Interviewer: The target is a hemerythrin domain-containing protein from an unclassified Thiomonas: MELHMQTETFALLVKDHEMVKGIIEDLLETSPSAKKTRLELLKTLKKELLDHENLEERVVYPPLESRKATRDLTLEAYQEHHVVDQLLEELESLDFKDEAWKAKLTVLQENLLHHVQEEEKELFPKAEKALSKDQLKTMEQQIAQAKA

The starting design is a 72-residue minibinder: SEEERRRRRKEALDRLFAFLVLLVARGMRNPWKRISADSSYSEEEKERRREALDAQADEIIEAIRKEIEALA

Predicted starting complex, target first:
């Protein structure tokens, strides 16, 4: 993957994106009979995704929300988190044997990929232009501390 | 505090368990890819073999859970 915005500031968040994408791919390759595997992968997906979203909404989005150049994308990103959260809750309520389970997981994957691409291709590069070097360094340190 | 150390240990063990589950799930990909790509298997036989692989993964995950619980 080639990212113009592969700076130190957002690198750990991009790594989170790869982690959660991978868990969804693992889930898609299970059969309905893999109850323990699906249960544990879904627990991990939920934890990693919600922790990641919380970090973004606490540390990353507020400074970007206050800037004209990044405000609209940031407000959209909050809403995309909400959509992903709802899809995850709905997926958790479906029986693993339900044919709709895989369909819901596919829709979750599509929405997550859209959100991740908007962040990596649009929001993060614009954040690098909109924030000062000191603000980016502070944000990088806050991200690293939250993940330590 | 002792309670804080216990919480941090539990969190570390939970993260280890989650990581090991990911490794088990990833370990099933290659065997399943070989089965899926083999045109000599009927669709029914591919499904049976997929179910066997998933059952094997579940057994491994349960064994890992017991070991992690023993460390807590």
């Amino acid at each position: 993957m080639e990212l113009h915005m592969q700076t130190e500031t957002f690198a750990l968040l991009v790594k989170d994106h790869e982690m959660v994408k991978g868990i969804i791919e693992d889930l898609l390759e299970t059969s309905p009979s893999a109850k323990k595997t699906r249960l544990e992968l879904l627990k991990t997906l939920k934890k990693e995704l919600l922790d990641h979203e919380n970090l973004e909404e606490r540390v990353v989005y507020p400074p970007l929300e206050s800037r004209k150049a990044t405000r609209d994308l940031t407000l959209e990103a909050y809403q995309e988190h909400h959509v992903v959260d709802q899809l995850l809750e709905e997926l958790e309520s479906l029986d693993f044997k339900d044919e709709a389970w895989k369909a819901k997981l596919t829709v979750l994957q599509e929405n997550l990929l859209h959100h991740v691409q908007e962040e990596e291709k649009e929001l993060f590069p614009k954040a690098e232009k909109a924030l000062s070097k000191d603000q980016l360094k502070t944000m990088e340190q806050q991200i690293a501390q939250a993940k330590a | 505090s002792e309670e804080e150390r216990r919480r941090r240990r539990k969190e570390a063990l939970d993260r280890l368990f989650a990581f090991l589950v990911l490794l088990v799930a990833r370990g099933m990909r290659n065997p399943w890819k070989r089965i899926s790509a083999d045109s000599s298997y009927s669709e029914e036989e591919k499904e049976r073999r997929r179910e066997a692989l998933d059952a094997q993964a579940d057994e491994i995950i349960e064994a890992i859970r017991k070991e992690i619980e023993a460390l807590a």

Where do they meet?

Designer: At two target helices and the loop between them, from Met19 to Thr44. The binder's first helix lays Phe17, Val21, Leu22 and Ala25 against target Ile23, Asp26, Glu40 and Leu41, while its Arg26 and Arg29 form salt bridges with target Asp26. Its second helix meets the loop and the start of the following target helix. These structures are computed rather than measured, as is every verdict on whether a mutation strengthens binding, weakens it or leaves it alone.

Interviewer: Take the binder's arginine 29 to leucine, with alanine 57 to glycine.

Designer: Predicted affinity decreases sharply, and the mutant has no reliable docked structure. Leucine cannot keep Arg29's salt bridge to target Asp26, and glycine may loosen the second helix where Ala57 grazes target Thr37. Either could be responsible.

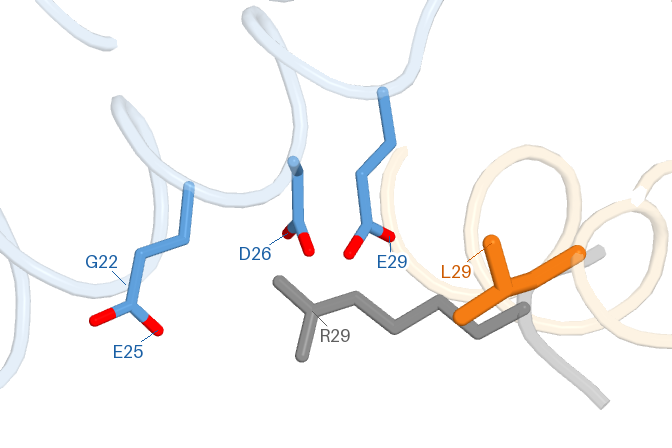
Arginine 29 to leucine near target Gly22, Glu25, Asp26 and Glu29, with the old side chain gray, the new one orange and the target's residues blue. These views use one predicted model apiece and draw its polar contacts as dashes; the text counts only contacts that most of the models share.

Interviewer: What about aspartate 58 to tyrosine?

Designer: That brings a large decrease in predicted affinity. Asp58 hydrogen-bonds to the backbone of target Lys35, Lys36 and Thr37, and to the Thr37 side chain. A small carboxylate suits the exposed backbone NH groups at the start of a helix, and a bulky ring probably cannot replace it. The mutant's placement is uncertain.

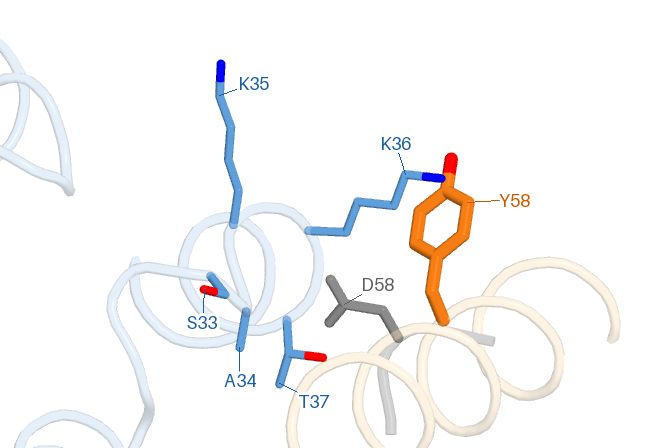
Aspartate 58 to tyrosine, with target Ser33 through Thr37.

Interviewer: And phenylalanine 17 to alanine, plus alanine 25 to aspartate?

Designer: Predicted affinity decreases steeply, with no dependable binding arrangement. Phe17 rests against target Glu40, and Ala25 against target Asp26 and Leu41. I suspect lost packing, or the cost of putting an acid between another acid and a leucine.

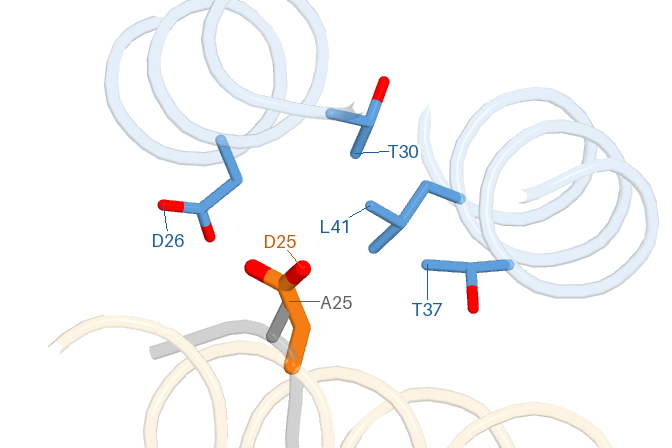
Alanine 25 to aspartate, with target Asp26, Thr30, Thr37 and Leu41.

Interviewer: How do arginine 15 to asparagine, arginine 26 to proline and aspartate 54 to asparagine fare together?

Designer: They greatly decrease predicted affinity, leaving the docking unresolved. Arg15 has no lasting target contact, but proline removes Arg26's salt bridge and may distort the first helix. Asp54 hydrogen-bonds to the backbone and side chain of target Ser31, which a neutral amide might do less well.

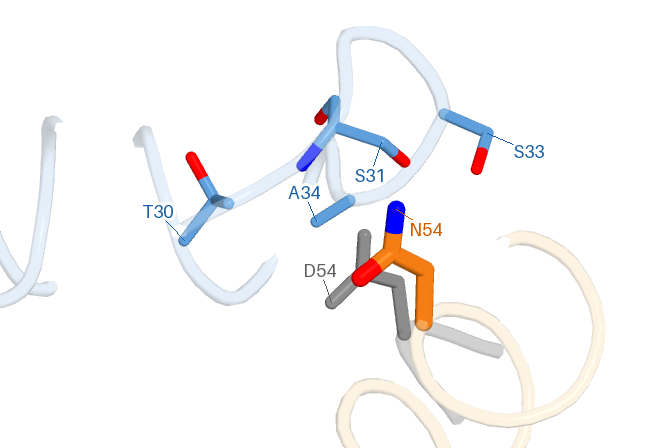
Aspartate 54 to asparagine, overlaid on the earlier design's pose, with target Thr30, Ser31, Ser33 and Ala34.

Interviewer: Suppose we take aspartate 54 to glutamate and isoleucine 61 to phenylalanine.

Designer: Again predicted affinity decreases by a wide margin, without a trustworthy complex. Glutamate keeps the charge but may overreach target Ser31, while phenylalanine may crowd target Thr37, where Ile61 sits. The two effects cannot be separated.

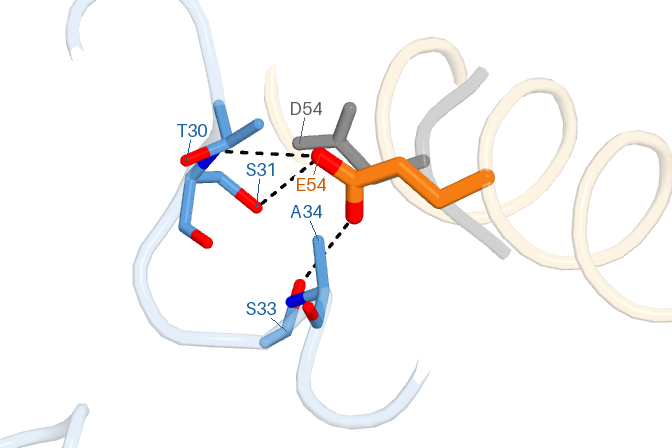
Aspartate 54 to glutamate, with target Thr30, Ser31, Ser33 and Ala34.

Interviewer: What does alanine 55 to arginine do?

Designer: Predicted affinity increases, and this mutant becomes the incumbent, the best design so far, on which later mutations are made. Neither side chain at this second-helix position keeps contact with the target, and the salt bridge from binder Glu62 to target Lys36 disappears. The contacts don't explain the gain.

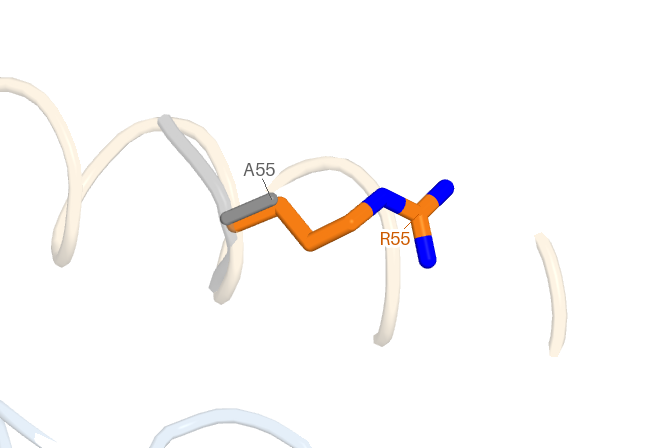
Alanine 55 to arginine, with no target residue near enough to draw.

Interviewer: How about phenylalanine 17 to leucine with arginine 26 to methionine?

Designer: Predicted affinity is essentially unchanged, so the incumbent stays. Leu17 only brushes target Glu40, and Met26 gives up the salt bridge to target Asp26. Binder Arg29 also loses its links to target Gly22 and Glu25. New packing, of binder Leu22 on target Thr44 and binder Trp32 on target Asp26, may compensate.

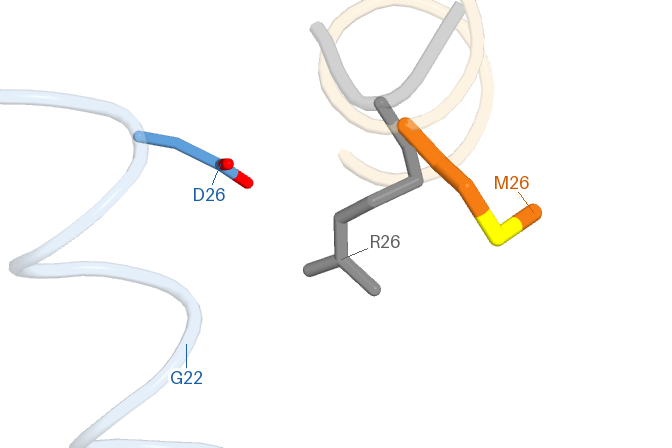
Arginine 26 to methionine, with target Gly22 and Asp26.

Interviewer: Consider arginine 29 to histidine, aspartate 54 to threonine and aspartate 58 to tryptophan.

Designer: The decrease in predicted affinity is large, and no convincing complex emerges. In the incumbent, Arg29 pairs with target Glu25 and Asp26 and hydrogen-bonds to the Gly22 backbone. Histidine is shorter and mostly neutral. The aspartates that hold target Ser31 and Lys35 through Thr37 go too, so there are several plausible causes.

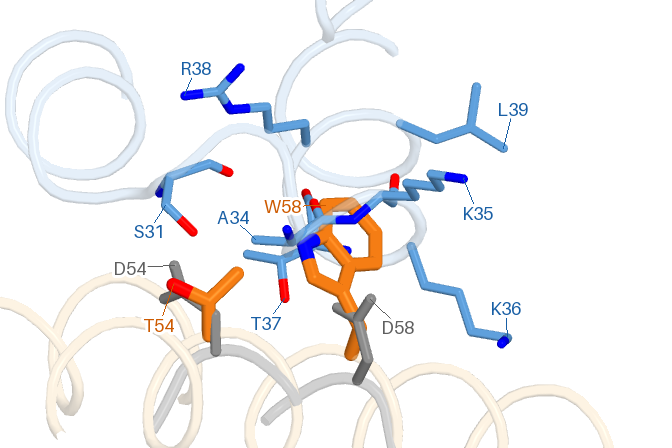
Aspartate 58 to tryptophan and aspartate 54 to threonine, overlaid on the earlier design's pose, with target Ser31 and Ala34 through Leu39.

Interviewer: What happens with arginine 26 to isoleucine and alanine 57 to aspartate?

Designer: Predicted affinity decreases heavily, and the binder finds no clear seat. Losing Arg26's salt bridge seems an insufficient reason, since the methionine mutant manages without it. Branched isoleucine may suit the helix less well, or aspartate may fit poorly beside target Thr37.

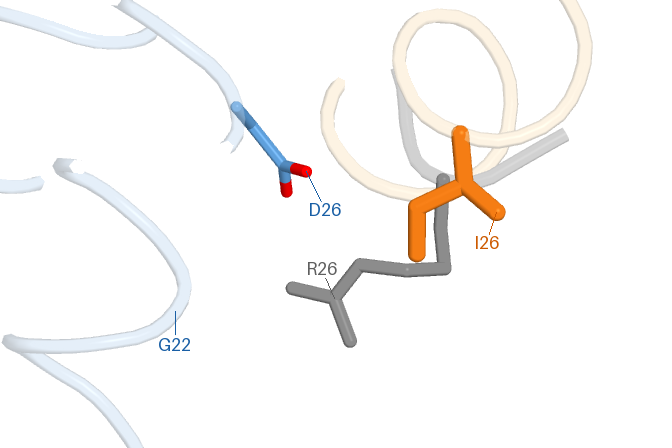
Arginine 26 to isoleucine, with target Gly22 and Asp26.

Interviewer: And tryptophan 32 to asparagine alone?

Designer: Predicted affinity holds about level, and the incumbent is kept. Trp32 covers Glu29, Thr30 and Ser31 in the target's loop, whereas asparagine just skims Glu29. Binder Arg26 gains packing against target Asp26, and binder Val21 loses target Leu41. The ring apparently adds little net benefit.

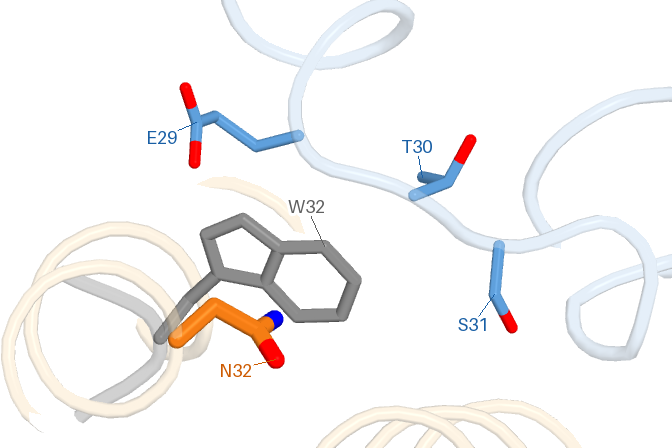
Tryptophan 32 to asparagine, with target Glu29, Thr30 and Ser31.

Interviewer: What of leucine 22 to isoleucine?

Designer: There is no appreciable change in predicted affinity, so it isn't adopted. Both hydrophobic side chains lie against target Ile23. Binder Ala18 and Arg26 gain packing on target Thr44 and Asp26 respectively, while binder Ala25 loses its packing and Arg29 its bond to target Gly22. The shifts seem to cancel.

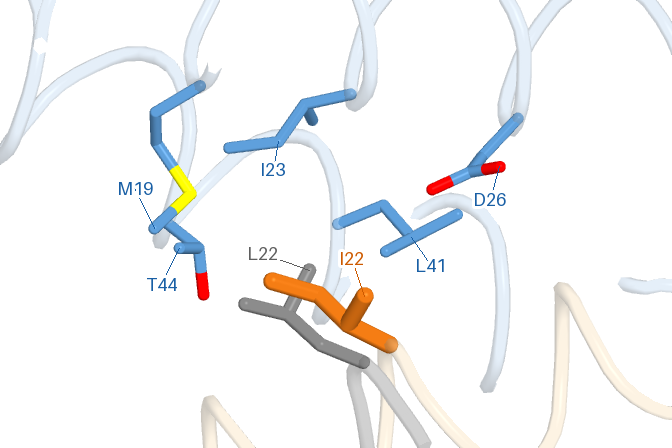
Leucine 22 to isoleucine, with target Met19, Ile23, Asp26, Leu41 and Thr44.

Interviewer: Now lysine 33 to glutamine, arginine 50 to lysine and arginine 65 to glutamate.

Designer: Together they increase predicted affinity, and all three carry forward. Arg65 pairs with target Glu40 in the starting design but has no stable partner in the Arg55 incumbent. Glu65 forms a salt bridge with target Lys36, despite lying near Glu40's like charge, and binder Ile61 gains contact with that lysine. Position 33 loses a faint touch on target Glu29, and position 50 makes no regular contact either way. The new bridge is a plausible cause, but no mutant isolates it.

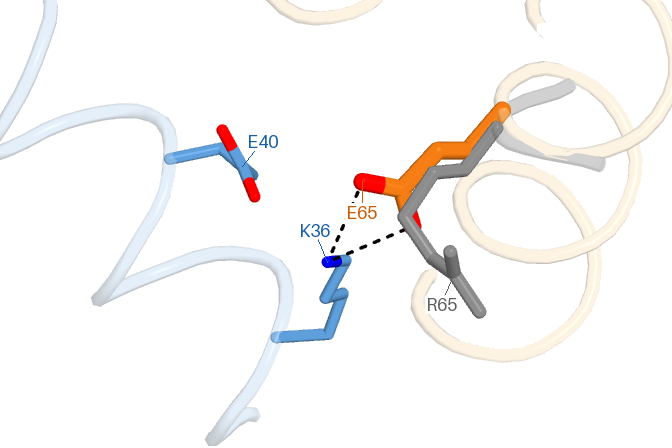
Arginine 65 to glutamate, with target Lys36 and Glu40.

Interviewer: Where do aspartate 58 to proline and isoleucine 61 to methionine lead?

Designer: To a large decrease in predicted affinity, with no credible docking. Proline cannot make Asp58's hydrogen bonds and may kink the second helix. Methionine could also alter Ile61's fit against target Lys36 and Thr37, though its share is unknown.

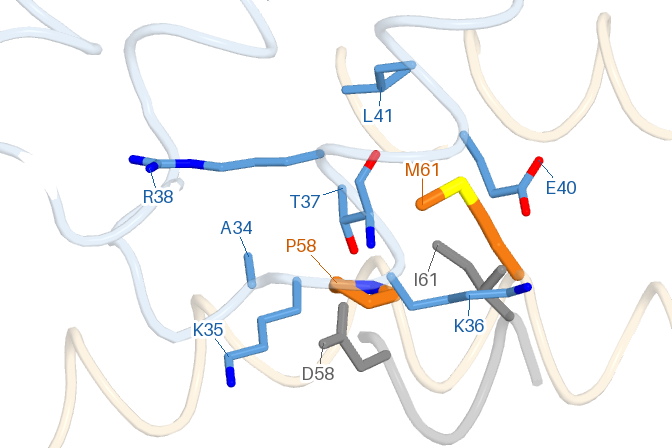
Aspartate 58 to proline and isoleucine 61 to methionine, overlaid on the earlier design's pose, with target Ala34 through Arg38, Glu40 and Leu41.

Interviewer: And methionine 28 to alanine?

Designer: Predicted affinity decreases drastically, and the bound position becomes uncertain. Met28, in the first helix, has no sustained target contact, so the interface offers no explanation. It may support the binder's own fold.

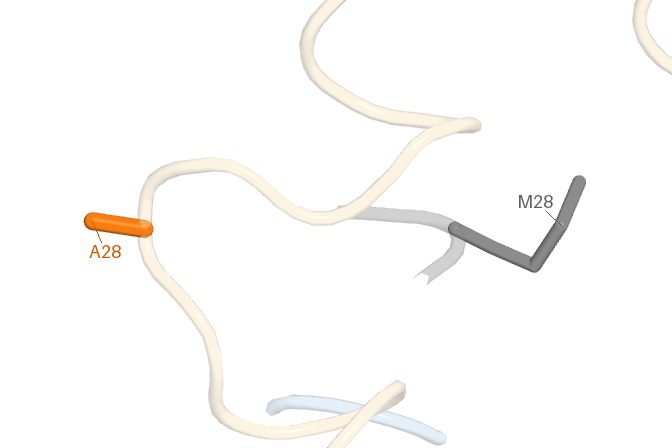
Methionine 28 to alanine, overlaid on the earlier design's pose, with no target residue in drawing range.

Interviewer: How does leucine 23 to valine with glutamate 69 to arginine compare?

Designer: An increase in predicted affinity makes this the new incumbent. Neither position, one on each helix, steadily touches the target before or after. Binder Trp32 gains contact with target Ser31, but that hardly explains it, given how little replacing Trp32 matters earlier. Neither mutation can be credited alone.

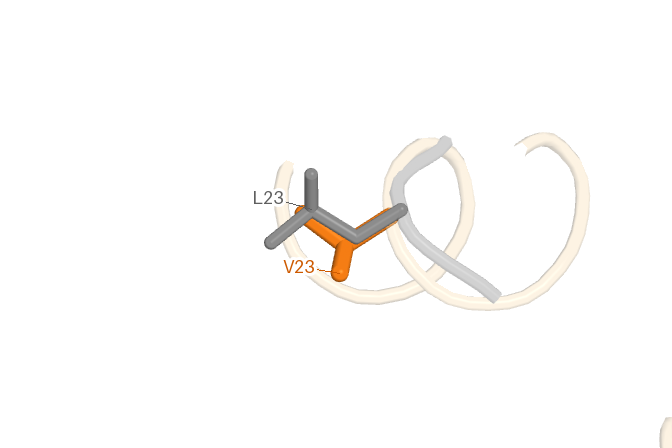
Leucine 23 to valine, with no target residue close enough to show.

Interviewer: What about leucine 22 to isoleucine, arginine 29 to glutamine and isoleucine 61 to threonine?

Designer: Predicted affinity decreases greatly. Gln29 rests against target Glu29, giving up arginine's two salt bridges and its bond to target Gly22. Ile22 trades packing on target Met19 and Ile23 for glancing contacts, and binder Ala25 and Trp32 lose packing too. Thr61 and the backbone of binder Ala57 gain hydrogen bonds to target Thr37, evidently not enough. Ile22 alone is neutral in an earlier incumbent, so I suspect position 29 or 61.

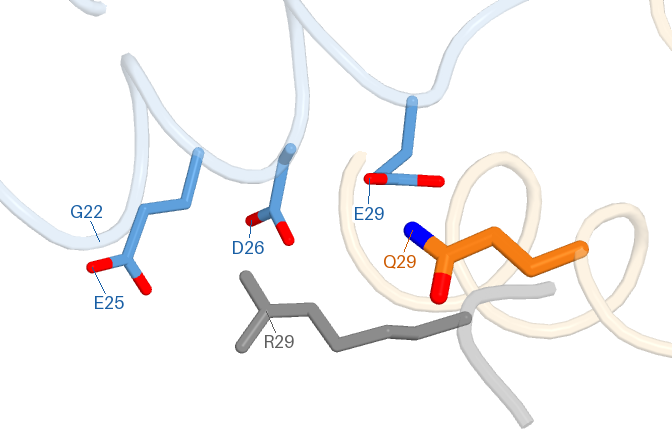
Arginine 29 to glutamine, with target Gly22, Glu25, Asp26 and Glu29.

Interviewer: Which design is best overall?

Designer: The incumbent carrying Val23, Gln33, Lys50, Arg55, Glu65 and Arg69: SEEERRRRRKEALDRLFAFLVLVVARGMRNPWQRISADSSYSEEEKERRKEALDRQADEIIEAIEKEIRALA

Its predicted affinity is far above the starting design's, and its interface is modelled with confidence. In this complex, binder Gln33 also hydrogen-bonds to target Glu29.

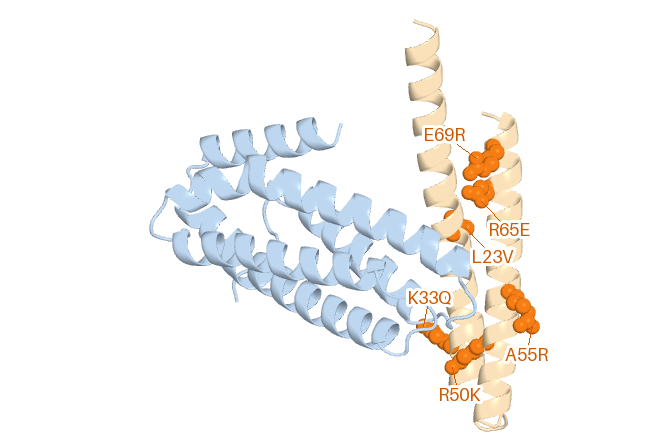
The whole final complex, with the target pale blue, the binder pale orange and side chains that differ from the start as orange spheres.

Interviewer: So what does this target want from a binder?

Designer: The predictions favor a small acid, Asp58, against the backbone of target Lys35 through Thr37. They also favor Asp54 at target Ser31, Arg29 at target Glu25 and Asp26, and Ile61 against target Lys36 and Thr37, although those three are only ever changed alongside other mutations. An acid at binder position 65, facing target Lys36, appears welcome.

On the first helix, they favor hydrophobic side chains at 17, 21 and 22 and a small one at 25, covering target Met19, Ile23, Leu41 and their neighbors. Binder positions 17, 22, 26 and 32 tolerate some change, while Met28 is worth keeping even without a target contact.

They argue against rings in place of Asp58 and against trimming Met28 to alanine. Less directly, they disfavor helical prolines, neutral replacements for Arg29, and acids at binder positions 25 and 57.